# Redesigning a minibinder against a PucR helix-turn-helix protein

Our target is a PucR C-terminal helix-turn-helix domain-containing protein from Chloroflexota, possibly just one domain of it. The site is a largely helical, hydrophobic surface edged with charged residues.

The target sequence: MSAHGASATATRRKRSNSPAACRPRRRCSSATSAYIRLILNLSDREMLAQFCQTTLGTLLDYDQRQNADLIKTLEAFFNCHGNLSQTAEQLIVHRNTLLYRMNRINEIASIDLDRPETRLALHLALTIRRLLSLS

Our starting binder, 88 residues in three helices: DYSKERFKEIRESVKEAREEVAEEVKNNPDKKEREEAIRNFSMVIKFVMPKYIKSKRPKVKKFGERLMKAAYENMLEKEFKAVEESEN

Folding the sequences together gives this model.
């Protein structure tokens, strides 16, 4: 028995929206970057770790115990600026799967993702966690 | 820890964030989004400032109080002025 046939990795190009729908206005990106620098410059490492643990800890624990992808889902959600259709497309999941995951995030973390301050806290924590190379 | 250069870096970080929020407030026509930008800034300031304004070191505490005042009062005054001018 020899070689497996090379199945073309079918690259279905993005099929629906213009790239502009995924890219926010520059002002929104600049404000978030300024907040990241503000928090990094004014906080010591213990404060940053506590912020990430307080904000993300329950979700991280759940993902690890249940082999789930809630953190990845949040990261995509913020990359897509809260657009659920684009988030589902980026994650390559059905919209219903995404909605289920978003509801799970609210339940597990006891939060409401429709609140702007909650979104900002999660976005900042995810970004800081990545920059500090936390697992 | 709290050298003059360090205090300068901290002031510049707050100034950058304040300027970004002020620009959003100035240019965004949606009132709810302007108010959200203000609330978001306040949340970040409330997170970082206790380290300074509750410091047992008098120089650090005094620096934090000045920084807090600069972060909030100047921004609110600009917002009030902008609202007043648009309503007149």
């Amino acid at each position: 028995m020899s070689a497996h046939g090379a199945s073309a990795t079918a690259t279905r190009r993005k099929r629906s929206n213009s790239p502009a729908a995924c890219r926010p206005r520059r002002r929104c990106s600049s404000a978030t970057s300024a907040y990241i620098r503000l928090i990094l410059n004014l906080s010591d490492r213990e404060m940053l770790a506590q912020f990430c643990q307080t904000t993300l800890g329950t979700l991280l624990d759940y993902d690890q115990r249940q082999n789930a992808d809630l953190i990845k889902t949040l990261e995509a959600f913020f990359n897509c600026h809260g657009n659920l259709s684009q988030t589902a497309e980026q994650l390559i999941v059905h919209r219903n799967t995404l909605l289920y995951r978003m509801n799970r995030i609210n339940e597990i973390a006891s939060i409401d993702l429709d609140r702007p301050e909650t979104r900002l806290a999660l976005h900042l924590a995810l970004t800081i966690r990545r920059l500090l190379s936390l697992s | 820890d709290y050298s003059k250069e360090r205090f300068k870096e901290i002031r510049e970080s707050v100034k950058e964030a304040r300027e970004e929020v002020a620009e959003e407030v100035k240019n965004n026509p949606d009132k709810k989004e302007r108010e959200e930008a203000i609330r978001n800034f306040s949340m970040v300031i409330k997170f970082v400032m206790p380290k300074y304004i509750k410091s047992k070191r008098p120089k650090v505490k005094k620096f934090g109080e000045r920084l807090m005042k600069a972060a909030y009062e100047n921004m609110l005054e600009k917002e009030f002025k902008a609202v007043e001018e648009s309503e007149n």

The binder's first two helices cover target Y35, L38, I39 and L42, and the second also reaches target F51 and L120. Every structure and binding outcome here is computed, not measured. Mutations are always in the binder, and each variant is compared with the working design, the best so far.

## S13→L + V48→E

S13 touches target L38 and hydrogen-bonds to N41, while V48 rests against target I39 and L42. On this prediction, the pair would make binding much weaker. No reliable complex emerges. Leucine cannot make serine's hydrogen bond, and glutamate probably pays dearly for bringing charge among hydrophobic side chains.

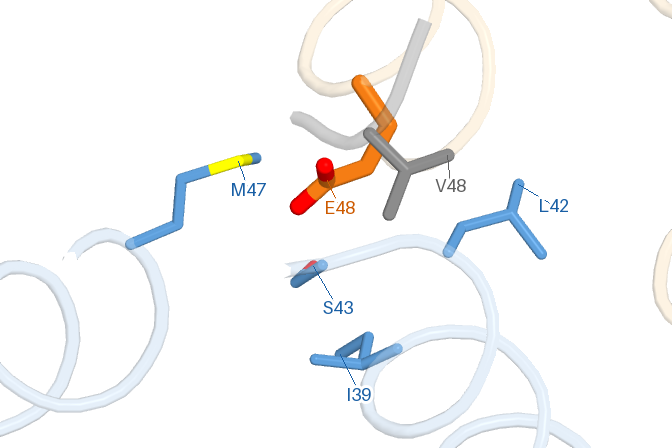
V48→E laid onto the earlier pose by target I39, L42, S43 and M47, with the old side chain gray, the new one orange and the target blue. Each close-up shows one of several predicted models, with close polar atoms joined by dashes; only those that persist from model to model count as bonds in the text.

## M43→F + V48→S

M43 lies against target E117, L120 and A121, and V48 against I39 and L42. These mutations may render the binder more potent, and we carry both forward.

F43 reaches target F51 and L124 while keeping L120, plausibly filling a hydrophobic patch better. S48 still touches target L42 and adds a hydrogen bond to S43, so a small, neutral polar group seems to fit here. Either mutation could supply the gain.

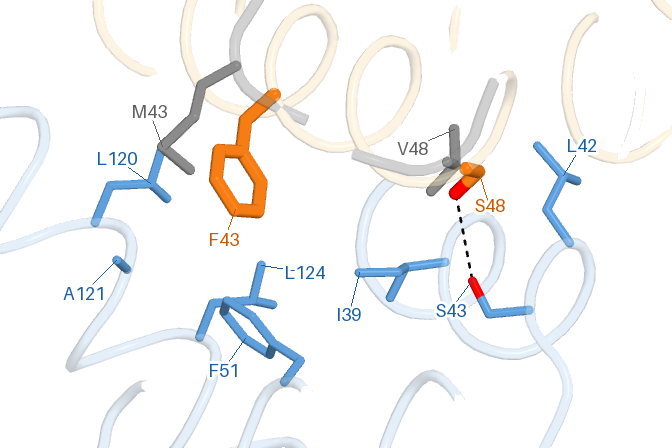
M43→F + V48→S among target I39, L42, S43, F51, L120 and L124.

## I10→W + E20→Q + V44→M

I10 contacts target L42, E20 contacts A34, and V44 nestles among Y35, L38 and I39. Introduced into the working design, this trio is a large predicted setback. The binder finds no dependable placement, perhaps because tryptophan and methionine crowd spaces fitted to smaller, branched residues.

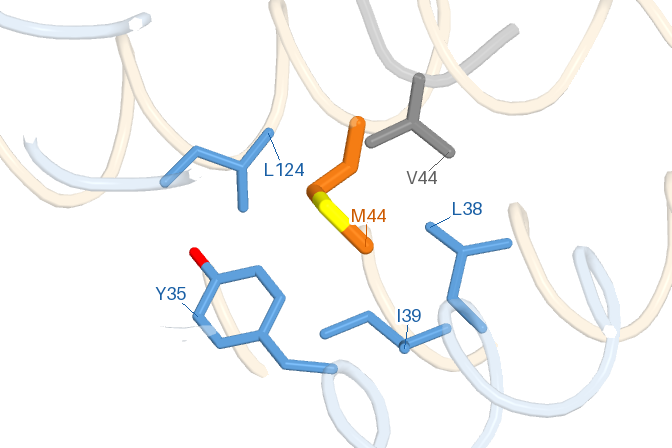
V44→M near target Y35, L38, I39 and L124.

## I10→F + V14→Y + Y52→L

All three original residues touch target L42. V14 also meets L38, and Y52 hydrogen-bonds to the L42 backbone. This sequence is predicted to bind far more loosely, with no trustworthy pose. Two new rings may overfill the first helix's binding face, and leucine lacks tyrosine's hydroxyl.

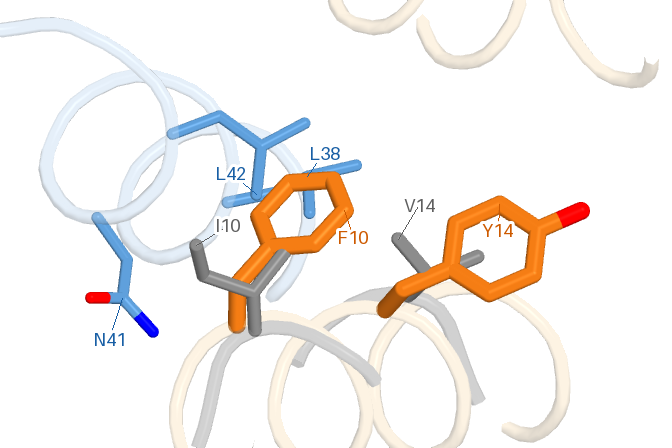
I10→F + V14→Y laid onto the earlier pose beside target L38, N41 and L42.

## R66→D + F80→I + E87→S

We move to the third helix, where R66 and F80 make no lasting target contact and E87 sits against the like-charged target E117. For this variant, the modelled interface binds better, and it becomes the working design.

None of the new residues steadily touches the target. Relief of charge repulsion is one possibility, and an effect on the binder's own fold is another.

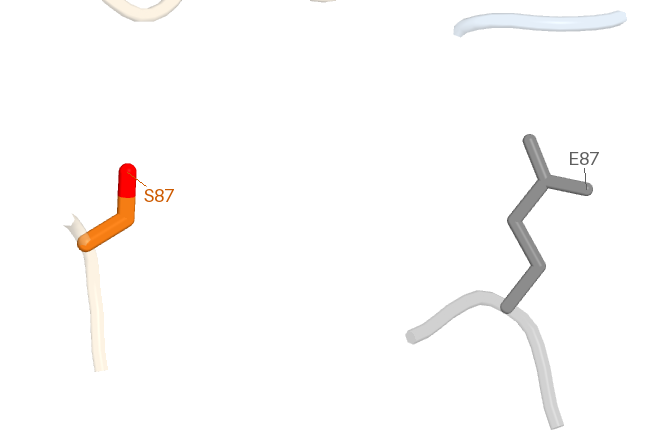
E87→S, with the old binder laid onto the new pose and no target residue close enough to draw.

## A17→M + E24→L + E33→P

A17 sits against target A34 and L38, E24 has no steady partner, and E33 grazes target R25. The computed call on this combination is strongly unfavorable.

M17 adds contact with target Y35, while L24 and P33 stay clear. However, binder S48 loses its hydrogen bond, and binder F47 loses target M47. Methionine may wedge the partners apart, or proline may disturb the second helix.

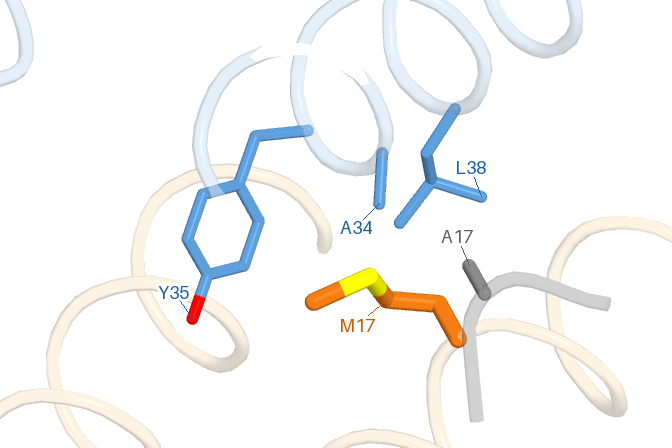
A17→M beside target A34, Y35 and L38.

## A37→I + G64→A

Neither original residue holds a target contact. On this prediction, the pair would weaken binding greatly. No convincing complex forms, which lost side-chain contacts cannot explain. The added bulk may upset the binder's own packing.

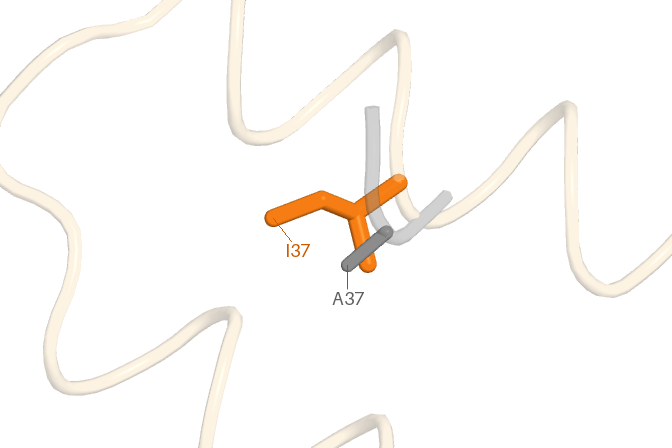
A37→I laid onto the earlier pose, with no target residue close enough to draw.

## A37→I + E79→A + V83→I

Here A37 changes alongside two third-helix residues that also lack target partners. These mutations may leave the binder far less potent.

The I37 backbone hydrogen-bonds to target Y35, and binder V21 and E24 gain contacts, but binder A17 leaves target A34. The first helix may be shifting unhelpfully.

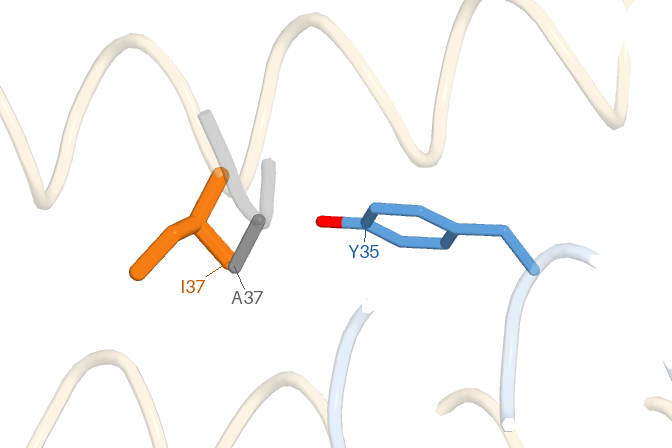
A37→I beside target Y35.

## A37→I + K46→R + M75→D

None of these three residues steadily engages the target. Together, the mutations are a predicted setback, though a milder one.

I37 only brushes target Y35, R46 and D75 make no lasting contact, and binder A17 again loses target A34. The contacts do not explain why the penalty is smaller.

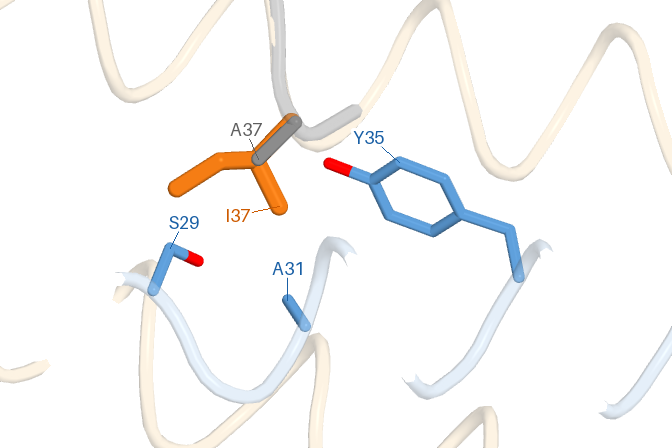
A37→I near target S29, A31 and Y35.

## S13→Q + E16→T + R39→S

S13 hydrogen-bonds to target N41, E16 touches A34 and forms a salt bridge with R37, and R39 lies along P116 and L120. The new sequence is expected to bind much more loosely.

Q13 keeps the hydrogen bond, but T16 loses its partners, S39 scarcely reaches target L120, and binder A17 loses target A34 and L38. Shortening two long side chains probably costs useful contacts on both helices.

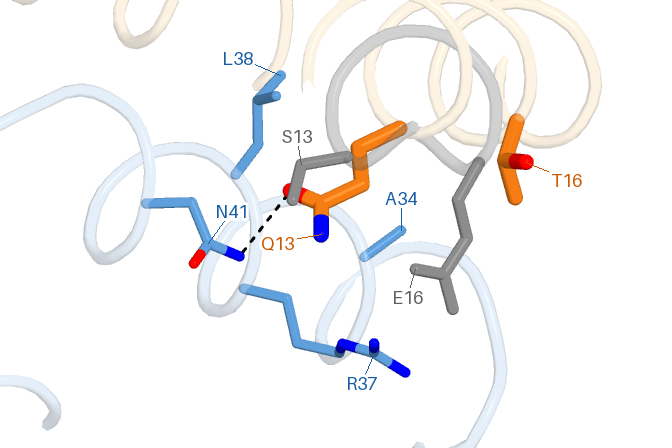
S13→Q + E16→T beside target A34, R37, L38 and N41.

## E16→Q + E20→V + E24→Y

E16 pairs with target R37, E20 hydrogen-bonds to the A34 backbone, and E24 is unengaged. For this variant, the predicted interface binds worse.

V20 touches target S30 and A34, and Y24 reaches S29 and A31. Yet both polar links disappear, and binder V14, A17 and M49 lose contacts. The new peripheral packing apparently cannot compensate.

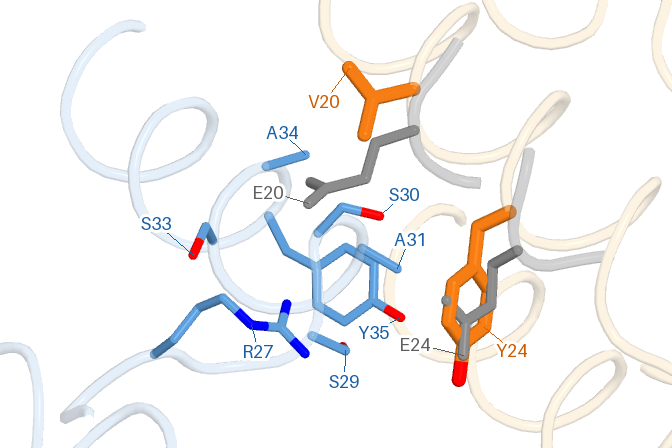
E20→V + E24→Y near target S29, S30, A31 and A34.

## A37→I + F63→Y

Neither A37 nor F63 has a steady target partner. The computed verdict is heavily unfavorable.

Y63 stays clear, and the I37 backbone hydrogen-bonds to target Y35. Despite some gains elsewhere, binder R6, I10 and E16 lose their links to target N41, L42 and R37, respectively, suggesting a displaced first helix.

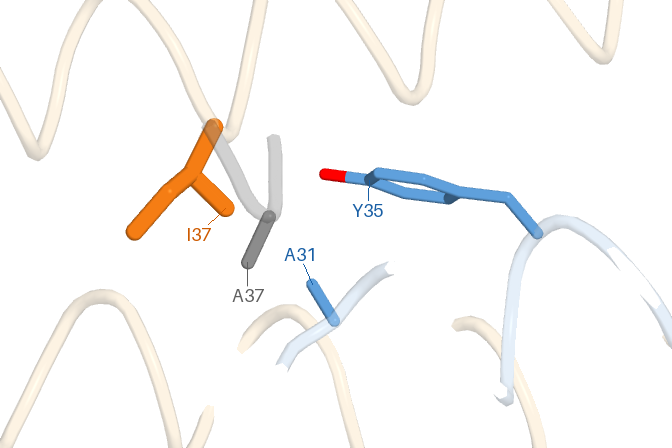
A37→I near target A31 and Y35.

## K15→R + S87→E

K15 and S87 both lack lasting target contacts. On this prediction, the pair would make binding about the same, so we keep the working design.

R15 remains unengaged, and E87 returns to the vicinity of target E117. Unless R15 masks a penalty, that repulsion matters little, which casts doubt on it as the explanation for the earlier third-helix gain.

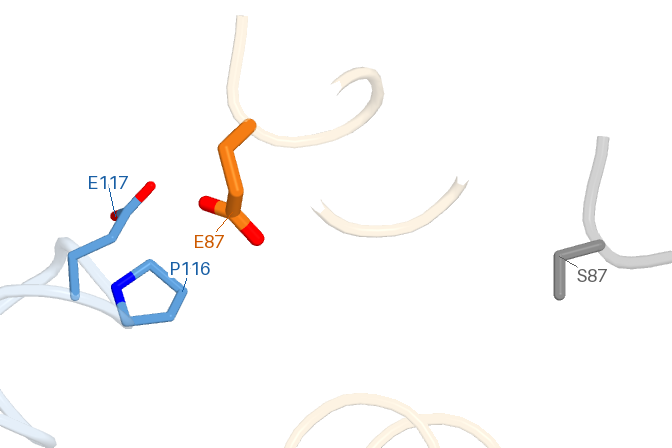
S87→E near target P116 and E117, with the old binder laid onto the new pose.

## I10→T + A17→T + E20→D

I10 contacts target L42, A17 contacts A34 and L38, and E20 bonds to the A34 backbone. These mutations may make the binder much less potent.

T10 hardly reaches the target, T17 trades target A34 for Y35, and D20 loses contact. Binder E16's salt bridge goes too. Threonine is probably too small and polar at position 10, and aspartate too short at 20.

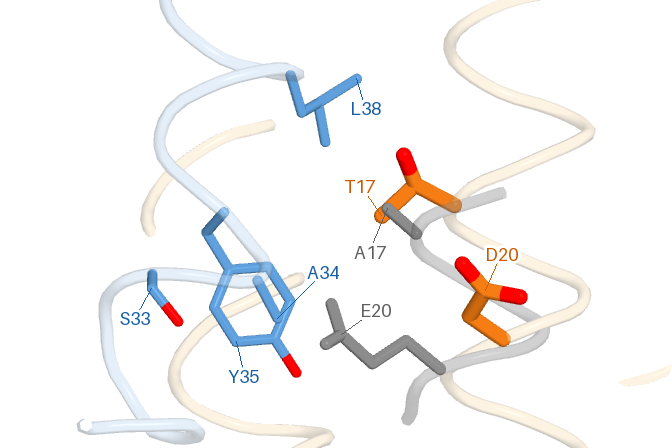
A17→T + E20→D near target S33, A34, Y35 and L38.

## A37→I + K59→A

Both original residues are without steady target contacts. In this binder, the combination is a major predicted setback.

I37 skims target A31 and A59 stays clear, while binder E16's salt bridge and S48's hydrogen bond disappear. Every variant carrying A37→I has lost ground, so extra bulk there is suspect, although we never see that mutation alone.

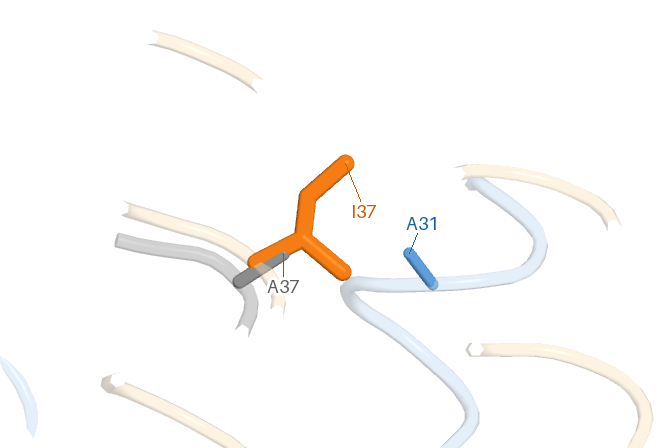
A37→I beside target A31.

## E16→D + E24→K + Y52→M

E16 meets target A34 and R37, E24 has no partner, and Y52 both touches target L42 and bonds to its backbone. This sequence is predicted to bind far more loosely.

D16 keeps the salt bridge but loses target A34, K24 stays unengaged, and M52 makes only slight contact with target L42. Preserving the charge pair is evidently not enough here, and the missing tyrosine hydrogen bond may contribute.

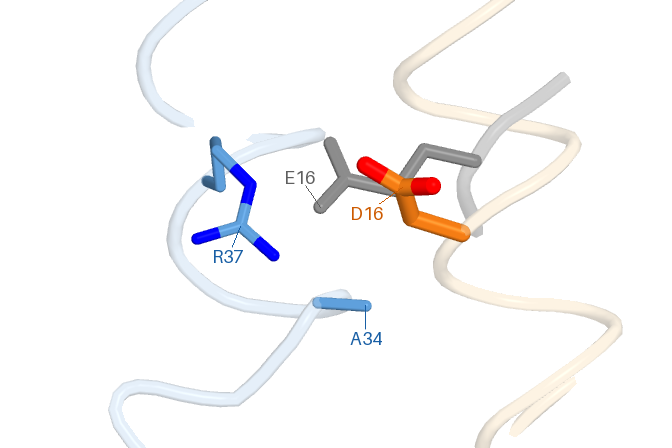
E16→D beside target A34 and R37.

## The final design

The best design carries M43→F + V48→S + R66→D + F80→I + E87→S. It is predicted to bind far better than the start, with a confidently modelled interface.

Its sequence: DYSKERFKEIRESVKEAREEVAEEVKNNPDKKEREEAIRNFSFVIKFSMPKYIKSKRPKVKKFGEDLMKAAYENMLEKEIKAVEESSN

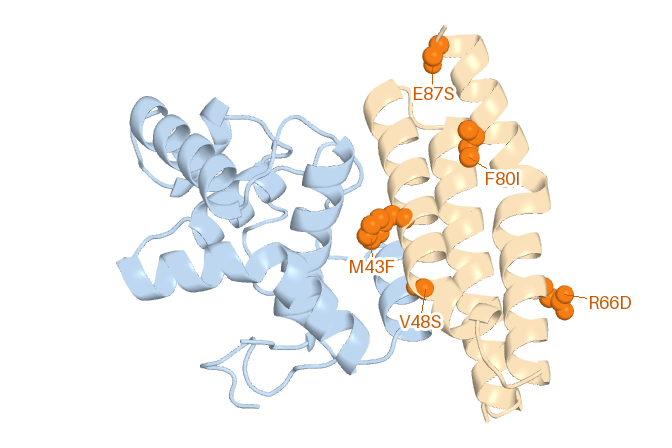
The final complex, with the target pale blue, the binder pale orange and side chains that differ from the start as orange spheres.

## What this target wants

The predictions favor a closely fitted hydrophobic center. Binder I10, V14, A17 and V44 cover the target's stretch from A34 to L42 with compact side chains. The aromatic F43 and F47 both meet target F51, with F43 also reaching L120 and L124.

Around that center, they favor polar groups with the right reach: binder E16 for target R37, R6 and S13 for N41, E20 for the A34 backbone, S48 for S43, and Y52 for the L42 backbone. Binder R39 supplies a long side chain across target P116 and L120.

They argue against charge at binder position 48, large rings at 10 and 14, extra bulk at 17, 37 and 44, and giving up the glutamates at 16 and 20 or the tyrosine at 52. Because mutations always come in groups, each of these preferences remains an inference.